Nanobody recognition of an actinomycete helix-turn-helix protein

The target is a small helix-turn-helix domain-containing protein from Actinomycetes, possibly one domain of a longer chain. Its binding site centers on a short helix and the loops on either side, and offers a mixture of nonpolar and charged side chains.

Target sequence: MSGPTAGWRPDPLLTIDDVAAWLGKPKNTLYAWHSRGKGPRAIRVGNTLRYRRSEVDAWLDSHTDPER

Starting nanobody sequence: QVQLVESGGGSVQAGGSLRLSCAASGSISSLGLIGWYRQAPGKQRELVAAILKSGIILYADFVKGRFTISRDNAKNTVYLQMNSLKPEDTAVYYCKATDLSDDPDSEATHYWGQGTQVTVSS

Predicted complex (target, then binder):
Amino acid sequence: MSGPTAGWRPDPLLTIDDVAAWLGKPKNTLYAWHSRGKGPRAIRVGNTLRYRRSEVDAWLDSHTDPER
Amino acid sequence: QVQLVESGGGSVQAGGSLRLSCAASGSISSLGLIGWYRQAPGKQRELVAAILKSGIILYADFVKGRFTISRDNAKNTVYLQMNSLKPEDTAVYYCKATDLSDDPDSEATHYWGQGTQVTVSS
């Protein structure tokens, strides 16, 4: 694969730090949401949580103004 | 505390290019997020592009490959190369940094630049 168009819309796995910075929420809030089945859907990878970018986007769409 | 200063804004015709710069007063390599937001008159501020602590880059859907974010950690500077500009890109562009707290119960600290005007005329 070459060129920027191949990766301009990737669906990478984000760390909890990435998501905390993106959403502006404390990491422990994200942990609490996960334990209660709330917030962006997370994937457990080993002893860490990861978030697909697409899942964070979907969660944001469901919690932002539906008028677009 | 991080201070952010944007530059490179201005007026161009549709199809033109601009390169925005954001100089940070401290190291940007450990920030949770550094990037660009924009706000057009009467609209909410929206993400344009950001580099996350992991190195992952986010682009808004409206960018559609026209903009490229990059950084130079030695200069503590982040850039937004904007190509194929459209009148719809007219807005004040803000540099944003988010510094995560060492305390996982604390909210991150958010820093905003003063903004730089980008005007695209048809």
């Amino acid at each position: 694969m070459s060129g920027p168009t191949a990766g301009w819309r990737p669906d990478p796995l984000l760390t909890i730090d990435d998501v905390a910075a993106w959403l502006g929420k404390p990491k422990n809030t994200l942990y609490a949401w996960h334990s209660r089945g709330k917030g962006p859907r997370a994937i457990r990878v080993g002893n860490t949580l990861r978030y697909r970018r697409s899942e964070v986007d979907a969660w944001l769409d469901s919690h932002t103004d539906p008028e677009r | 505390q991080v201070q952010l200063v944007e530059s490179g804004g201005g007026s161009v015709q549709a199809g033109g290019s601009l390169r925005l710069s954001c100089a940070a007063s401290g190291s940007i390599s450990s920030l949770g997020l550094i990037g660009w937001y924009r706000q057009a008159p009467g609209k909410q501020r929206e993400l344009v592009a950001a580099i996350l602590k992991s190195g992952i880059i986010l682009y808004a859907d409206f960018v559609k490959g026209r903009f490229t974010i990059s950084r130079d950690n030695a200069k503590n500077t982040v850039y937004l190369q904007m190509n194929s500009l459209k009148p719809e890109d007219t807005a004040v562009y803000y540099c944003k940094a988010t510094d995560l707290s060492d305390d996982p119960d604390s909210e991150a600290t958010h820093y905003w630049g003063q903004g730089t005007q980008v005007t695209v005329s048809s």

Residues are numbered sequentially along each chain, without an antibody numbering scheme. All structures here are computed, and every effect on binding is a prediction drawn from them, not a measurement.

The nanobody begins with all three binding loops engaged. In CDR1, L33 rests on target A21. CDR2 spreads over target P12, L14, D18, W22 and R53, while CDR3 reaches target D17, A20, A21 and P26 through N28. This design is the initial running best, and each mutant is built on the running best and compared with it.

With L33Y/L58W, predicted affinity falls sharply. Binder L33 ordinarily lies against target A21, and binder L58 against target W22 and R53, but the mutant has no reliably modeled position on the target. Two aromatic rings may be too bulky for spaces that fit leucine, though either could be responsible.

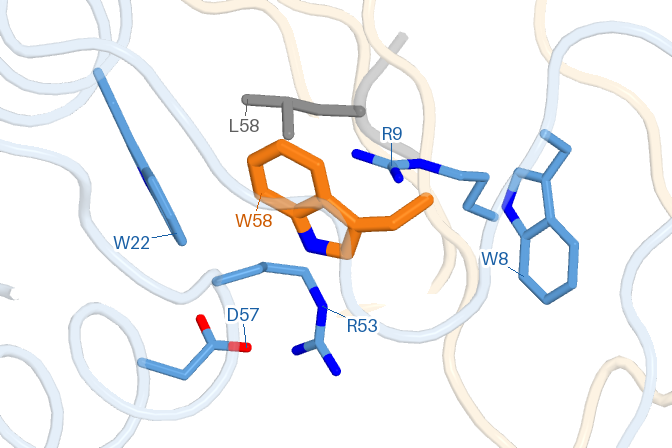
L58W near target W22 and R53, with the old side chain in gray, the new one in orange and target residues in blue. The close-ups each come from a single predicted structure, whose polar contacts are dashed; the text follows the consensus of the predictions, so the two can differ.

Y59L/S106R is predicted to be tolerated, and the running best is unchanged. Position 59 in CDR2 hydrogen-bonds to target R53 through its backbone, which leucine does as well as tyrosine. At CDR3 position 106, arginine only grazes target P26, as serine did, so its charge finds no evident use.

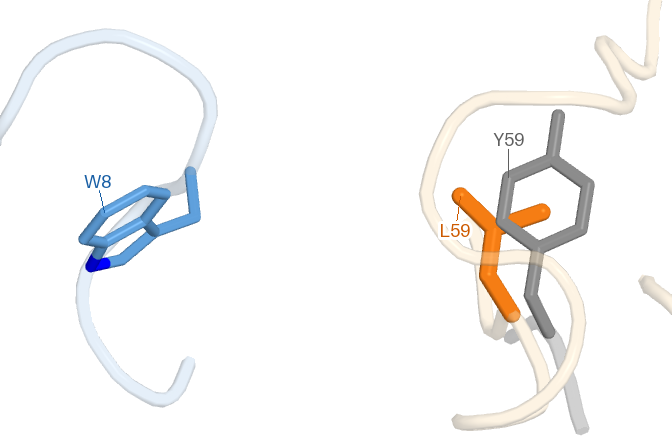
Y59L beside target W8.

L33I/S106H is predicted to diminish binding greatly, and no dependable arrangement of the complex emerges. Isoleucine is as large as leucine but branches nearer the backbone, which may spoil the fit against target A21. The slight contact of binder S106 with target P26 makes that position the less likely cause, although histidine is not tested alone.

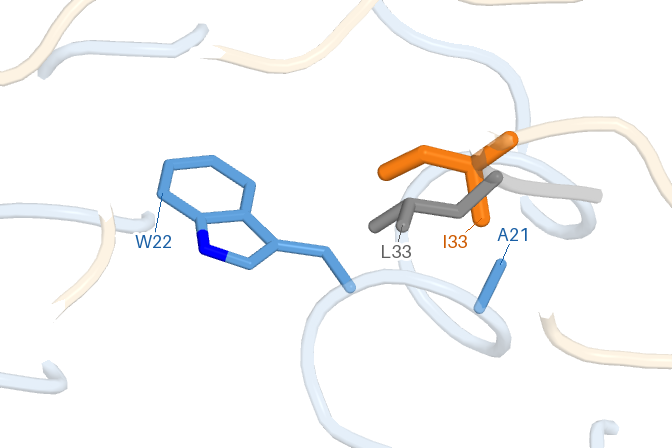
L33I near target A21 and W22, with the two designs superimposed.

S54G/L100V is expected to hurt badly. Binder S54 hydrogen-bonds to target D18 through both backbone and side chain, and binder L100 covers target D17, A20 and A21. Glycine removes the hydroxyl and valine shortens the nonpolar reach. Either loss could explain why the mutant cannot be placed with confidence.

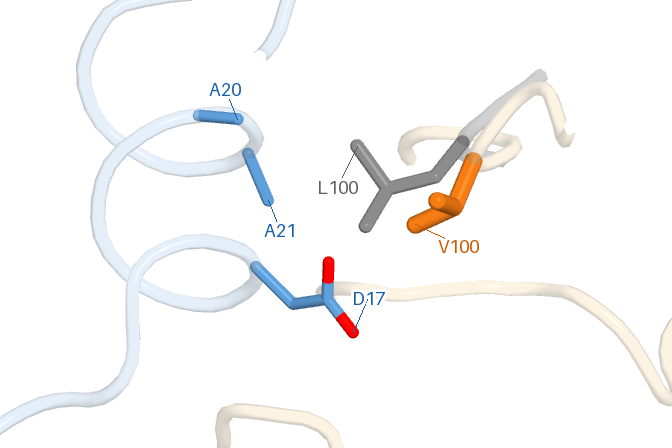
L100V near target D17, A20 and A21, with the two designs superimposed.

Predicted affinity rises with I56V/T98V, which becomes the running best. In CDR2, V56 keeps the isoleucine's contacts with target P12 and L14. In CDR3, V98 still meets target A21, with a methyl replacing the threonine hydroxyl, a sensible match for alanine. Binder K53, itself unchanged, gains a salt bridge to target D17 and a backbone hydrogen bond to D18. The loops may sit more snugly, but neither mutation can be credited separately.

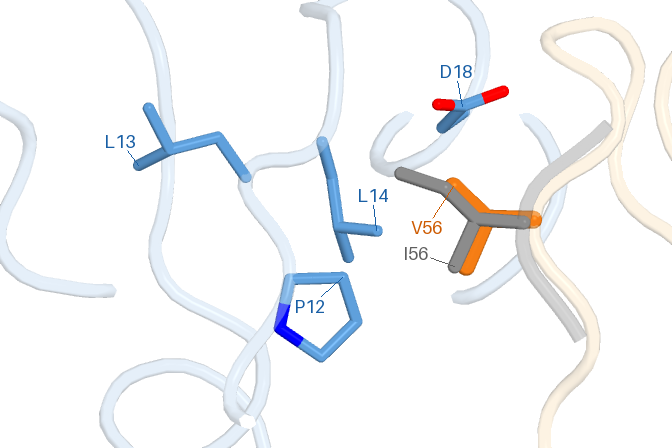
I56V among target P12, L13, L14 and D18.

L33I/K53F/S54G is predicted to be severely damaging. The nanobody docks differently: I33 leaves target A21 for L60 and H63, F53 contacts target W22 and L23, and G54 merely brushes W22. The binder has given up the lysine and hydroxyl that engaged target D17 and D18, and the new contacts apparently do not compensate.

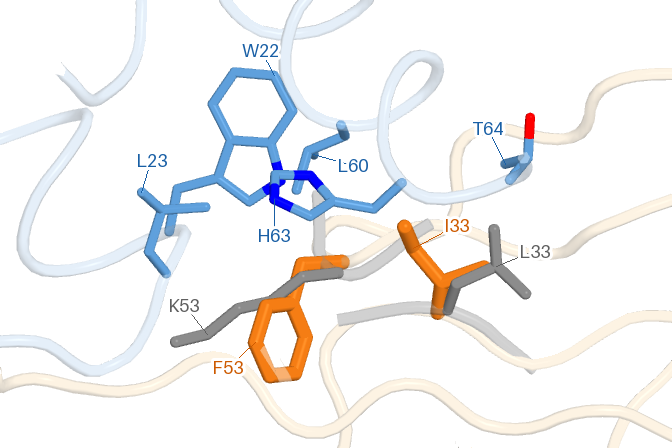
K53F and L33I with target W22, L23, L60 and H63, the two designs superimposed.

A108P is predicted to stabilize the complex and is carried forward. The alanine in CDR3 has no persistent contact with the target, whereas proline nestles against target G24 and K25 in the loop after the helix. Its ring adds contact surface and may also stiffen CDR3. Here the gain belongs to a single mutation.

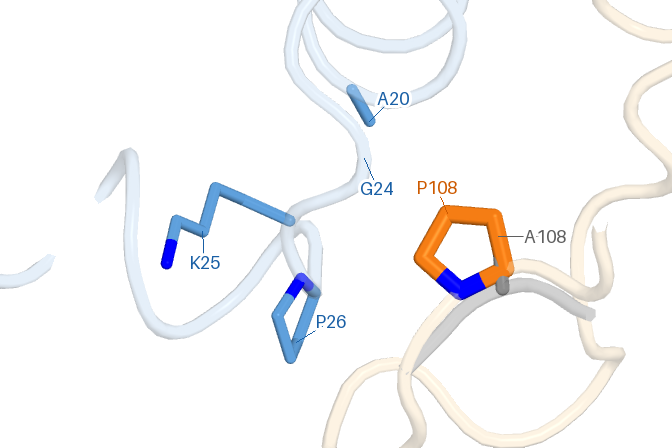
A108P beside target A20, G24, K25 and P26.

Y59N leaves predicted affinity about level and is not kept. The backbone hydrogen bond to target R53 survives with a small polar side chain, as it did with leucine, which suggests that the tyrosine ring contributes little.

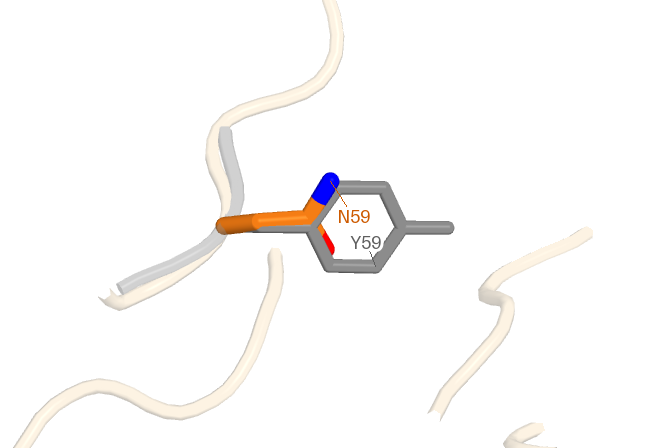
Y59N, with no target residue near enough to be drawn.

D105N is expected neither to help nor to hurt, so the running best stands. Like aspartate, asparagine at this CDR3 position lies against target N28 and hydrogen-bonds to it. An amide partner can accept either group, so the negative charge appears dispensable.

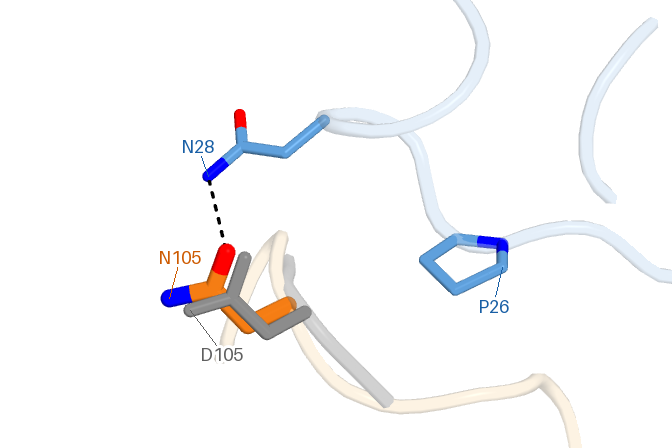
D105N beside target P26 and N28.

Y59W/E107Q is predicted to destabilize the complex. Binder W59 retains the backbone bond to target R53, and Q107 in CDR3 rests on target P26 just as glutamate did. These contacts do not explain the loss, and the bulk of tryptophan cannot be separated from the removal of a charge.

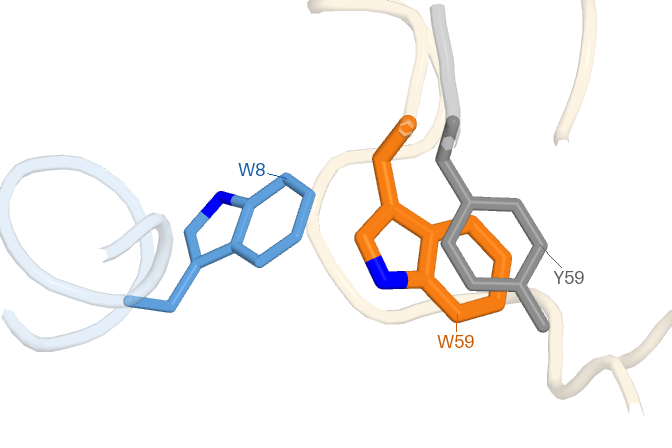
Y59W beside target W8.

S30D/D105N/H110P is predicted to boost binding, and all three mutations enter the running best. Position 30 in CDR1 has no lasting target contact before or after. N105 preserves the bond to target N28, and P110 in CDR3 loses the histidine's faint touch on target G24. Meanwhile binder K53 settles against target D17. Because D105N alone makes little predicted difference, the benefit probably involves the other mutations, perhaps through loop shape or overall charge.

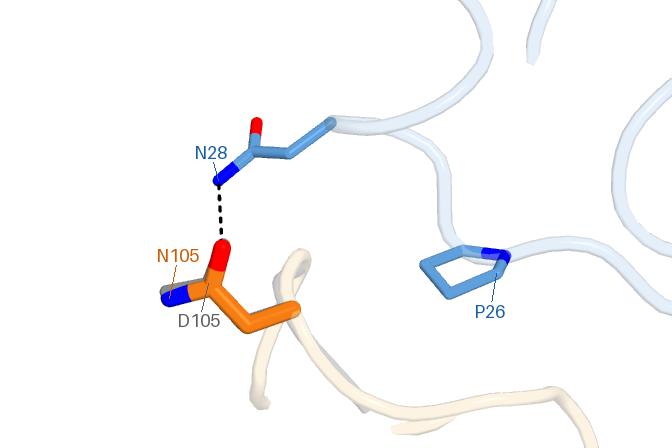
D105N with target P26 and N28.

Predicted affinity falls steeply for L33T/S54L/L58I, which yields no trustworthy docking. Binder L54 has no hydroxyl to offer target D18, and the leucines facing target A21, W22 and R53 give way to residues branched close to the backbone. Polar pairing and nonpolar fit may both suffer, in unknown proportions.

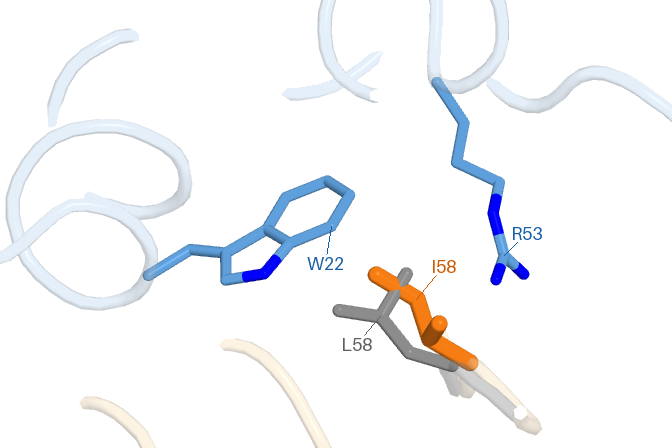
L58I near target W22 and R53, with the two designs superimposed.

S54D/E107Q is expected to hurt. Binder D54 hydrogen-bonds to target T15, but it loses the serine's bonds to D18 and brings a like charge close to that residue. Neighboring binder K53 also loses its packing on target D17 and its backbone bond to D18. Q107 stays on target P26 and adds a hydrogen bond to the backbone of G24, evidently too little to offset these losses.

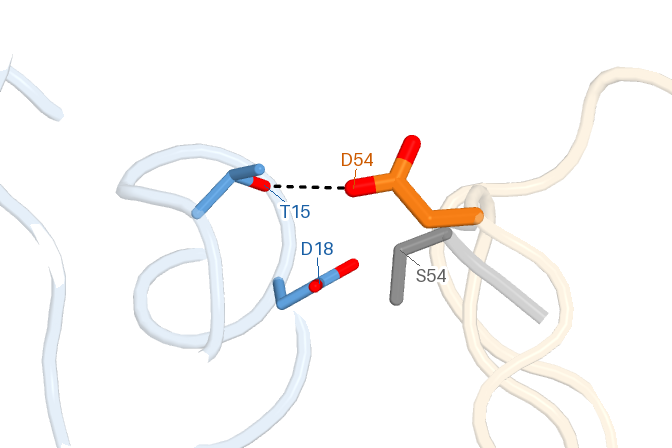
S54D beside target T15 and D18.

S54D on its own is predicted to diminish binding. Again the aspartate exchanges the bonds to target D18 for one to T15 and sets two carboxylates side by side. This mutation thus suffices for a loss without E107Q, probably through repulsion together with the missing hydrogen bond donor.

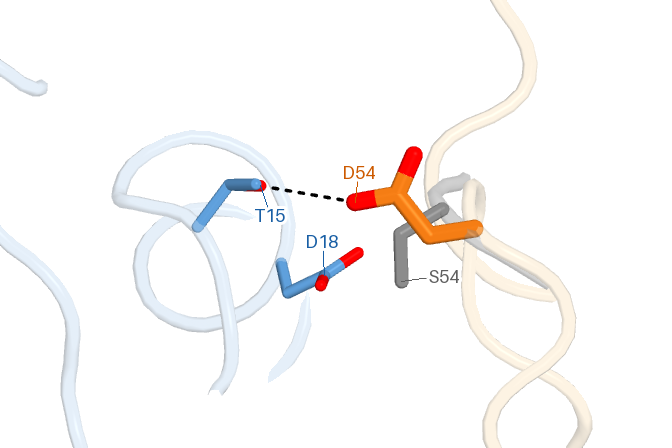
S54D alone, with target T15 and D18.

K53D/S54N is predicted to destabilize the complex severely, leaving its geometry uncertain. Reversing the charge at binder position 53 removes the salt bridge to target D17 and would present an acid to an acidic patch. Asparagine could still donate a hydrogen bond to target D18, but it is larger than serine, and its own effect is unresolved.

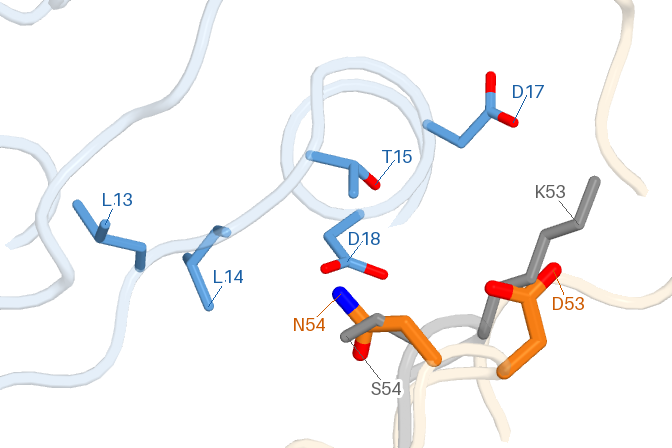
K53D and S54N near target L14, T15, D17 and D18, with the two designs superimposed.

For L52I/E107S, predicted affinity falls a long way. In CDR2, L52 spans target L14 and D18, whereas isoleucine reaches only D18, and binder K53 no longer lies against target D17. S107 still contacts target P26. The altered branching plausibly loosens CDR2, although losing the glutamate may also matter.

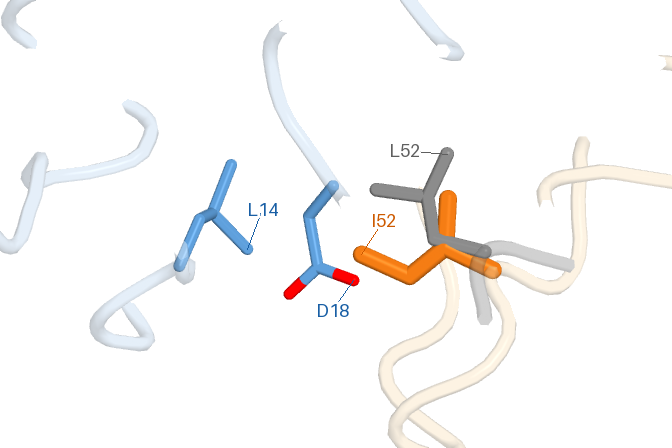
L52I beside target L14 and D18.

L58E/P108A is predicted to be highly damaging. Binder E58 forms no stable contact where leucine met target W22 and R53, despite the arginine's opposite charge. A108 lacks the proline's hold on target G24 and K25 and only skims H63. The whole nanobody shifts, separating L33 from target A21, Y59 from target R53 and P104 from target K27. Earlier designs dock in the usual place with A108, so the shift more likely stems from putting a charge on a nonpolar contact.

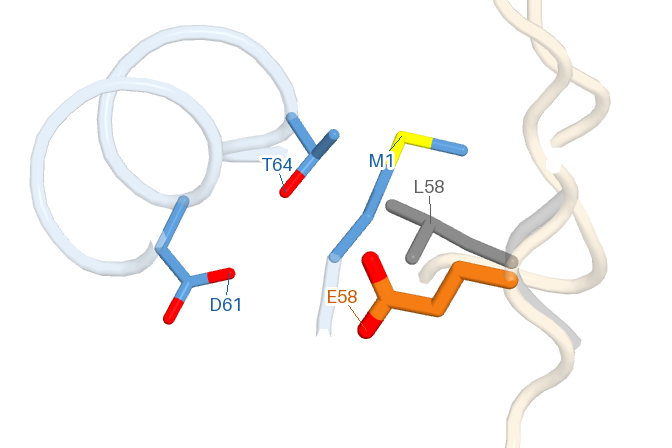
L58E with target M1, D61 and T64, the two designs superimposed.

The best design overall carries S30D/I56V/T98V/D105N/A108P/H110P. Its predicted binding is far stronger than that of the starting nanobody, and its interface is modeled with confidence.

Final nanobody sequence: QVQLVESGGGSVQAGGSLRLSCAASGSISDLGLIGWYRQAPGKQRELVAAILKSGVILYADFVKGRFTISRDNAKNTVYLQMNSLKPEDTAVYYCKAVDLSDDPNSEPTPYWGQGTQVTVSS

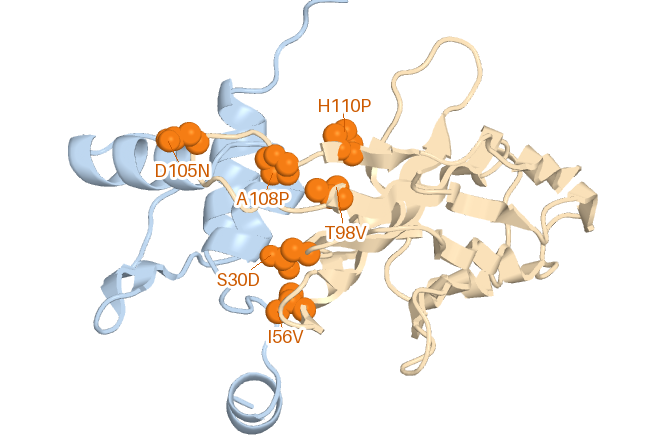
The final complex, with the target in pale blue, the nanobody in pale orange and side chains that differ from the start as orange spheres.

The predictions favor a binder that pairs the target's acidic D17 and D18 with a positive charge and a small hydrogen bond donor, here K53 and S54. Around them they favor closely fitted aliphatic side chains: binder L52 and V56 over target L14 and P12, L33, V98 and L100 around target A21, and L58 against target W22 and R53. Along the adjoining stretch of the target, binder P108 covers G24 and K25, E107 rests on P26, and P104 makes backbone hydrogen bonds with K27 and N28. Aspartate or asparagine at binder position 105 serves target N28, while position 59 works through its backbone and accepts tyrosine, leucine or asparagine.

The predictions disfavor negative charge facing target D17 and D18, most directly at binder position 54. They also argue against enlarging, shortening, rebranching or charging the interface leucines, and for caution in replacing E107, although these lessons rest on mutants with several changes at once.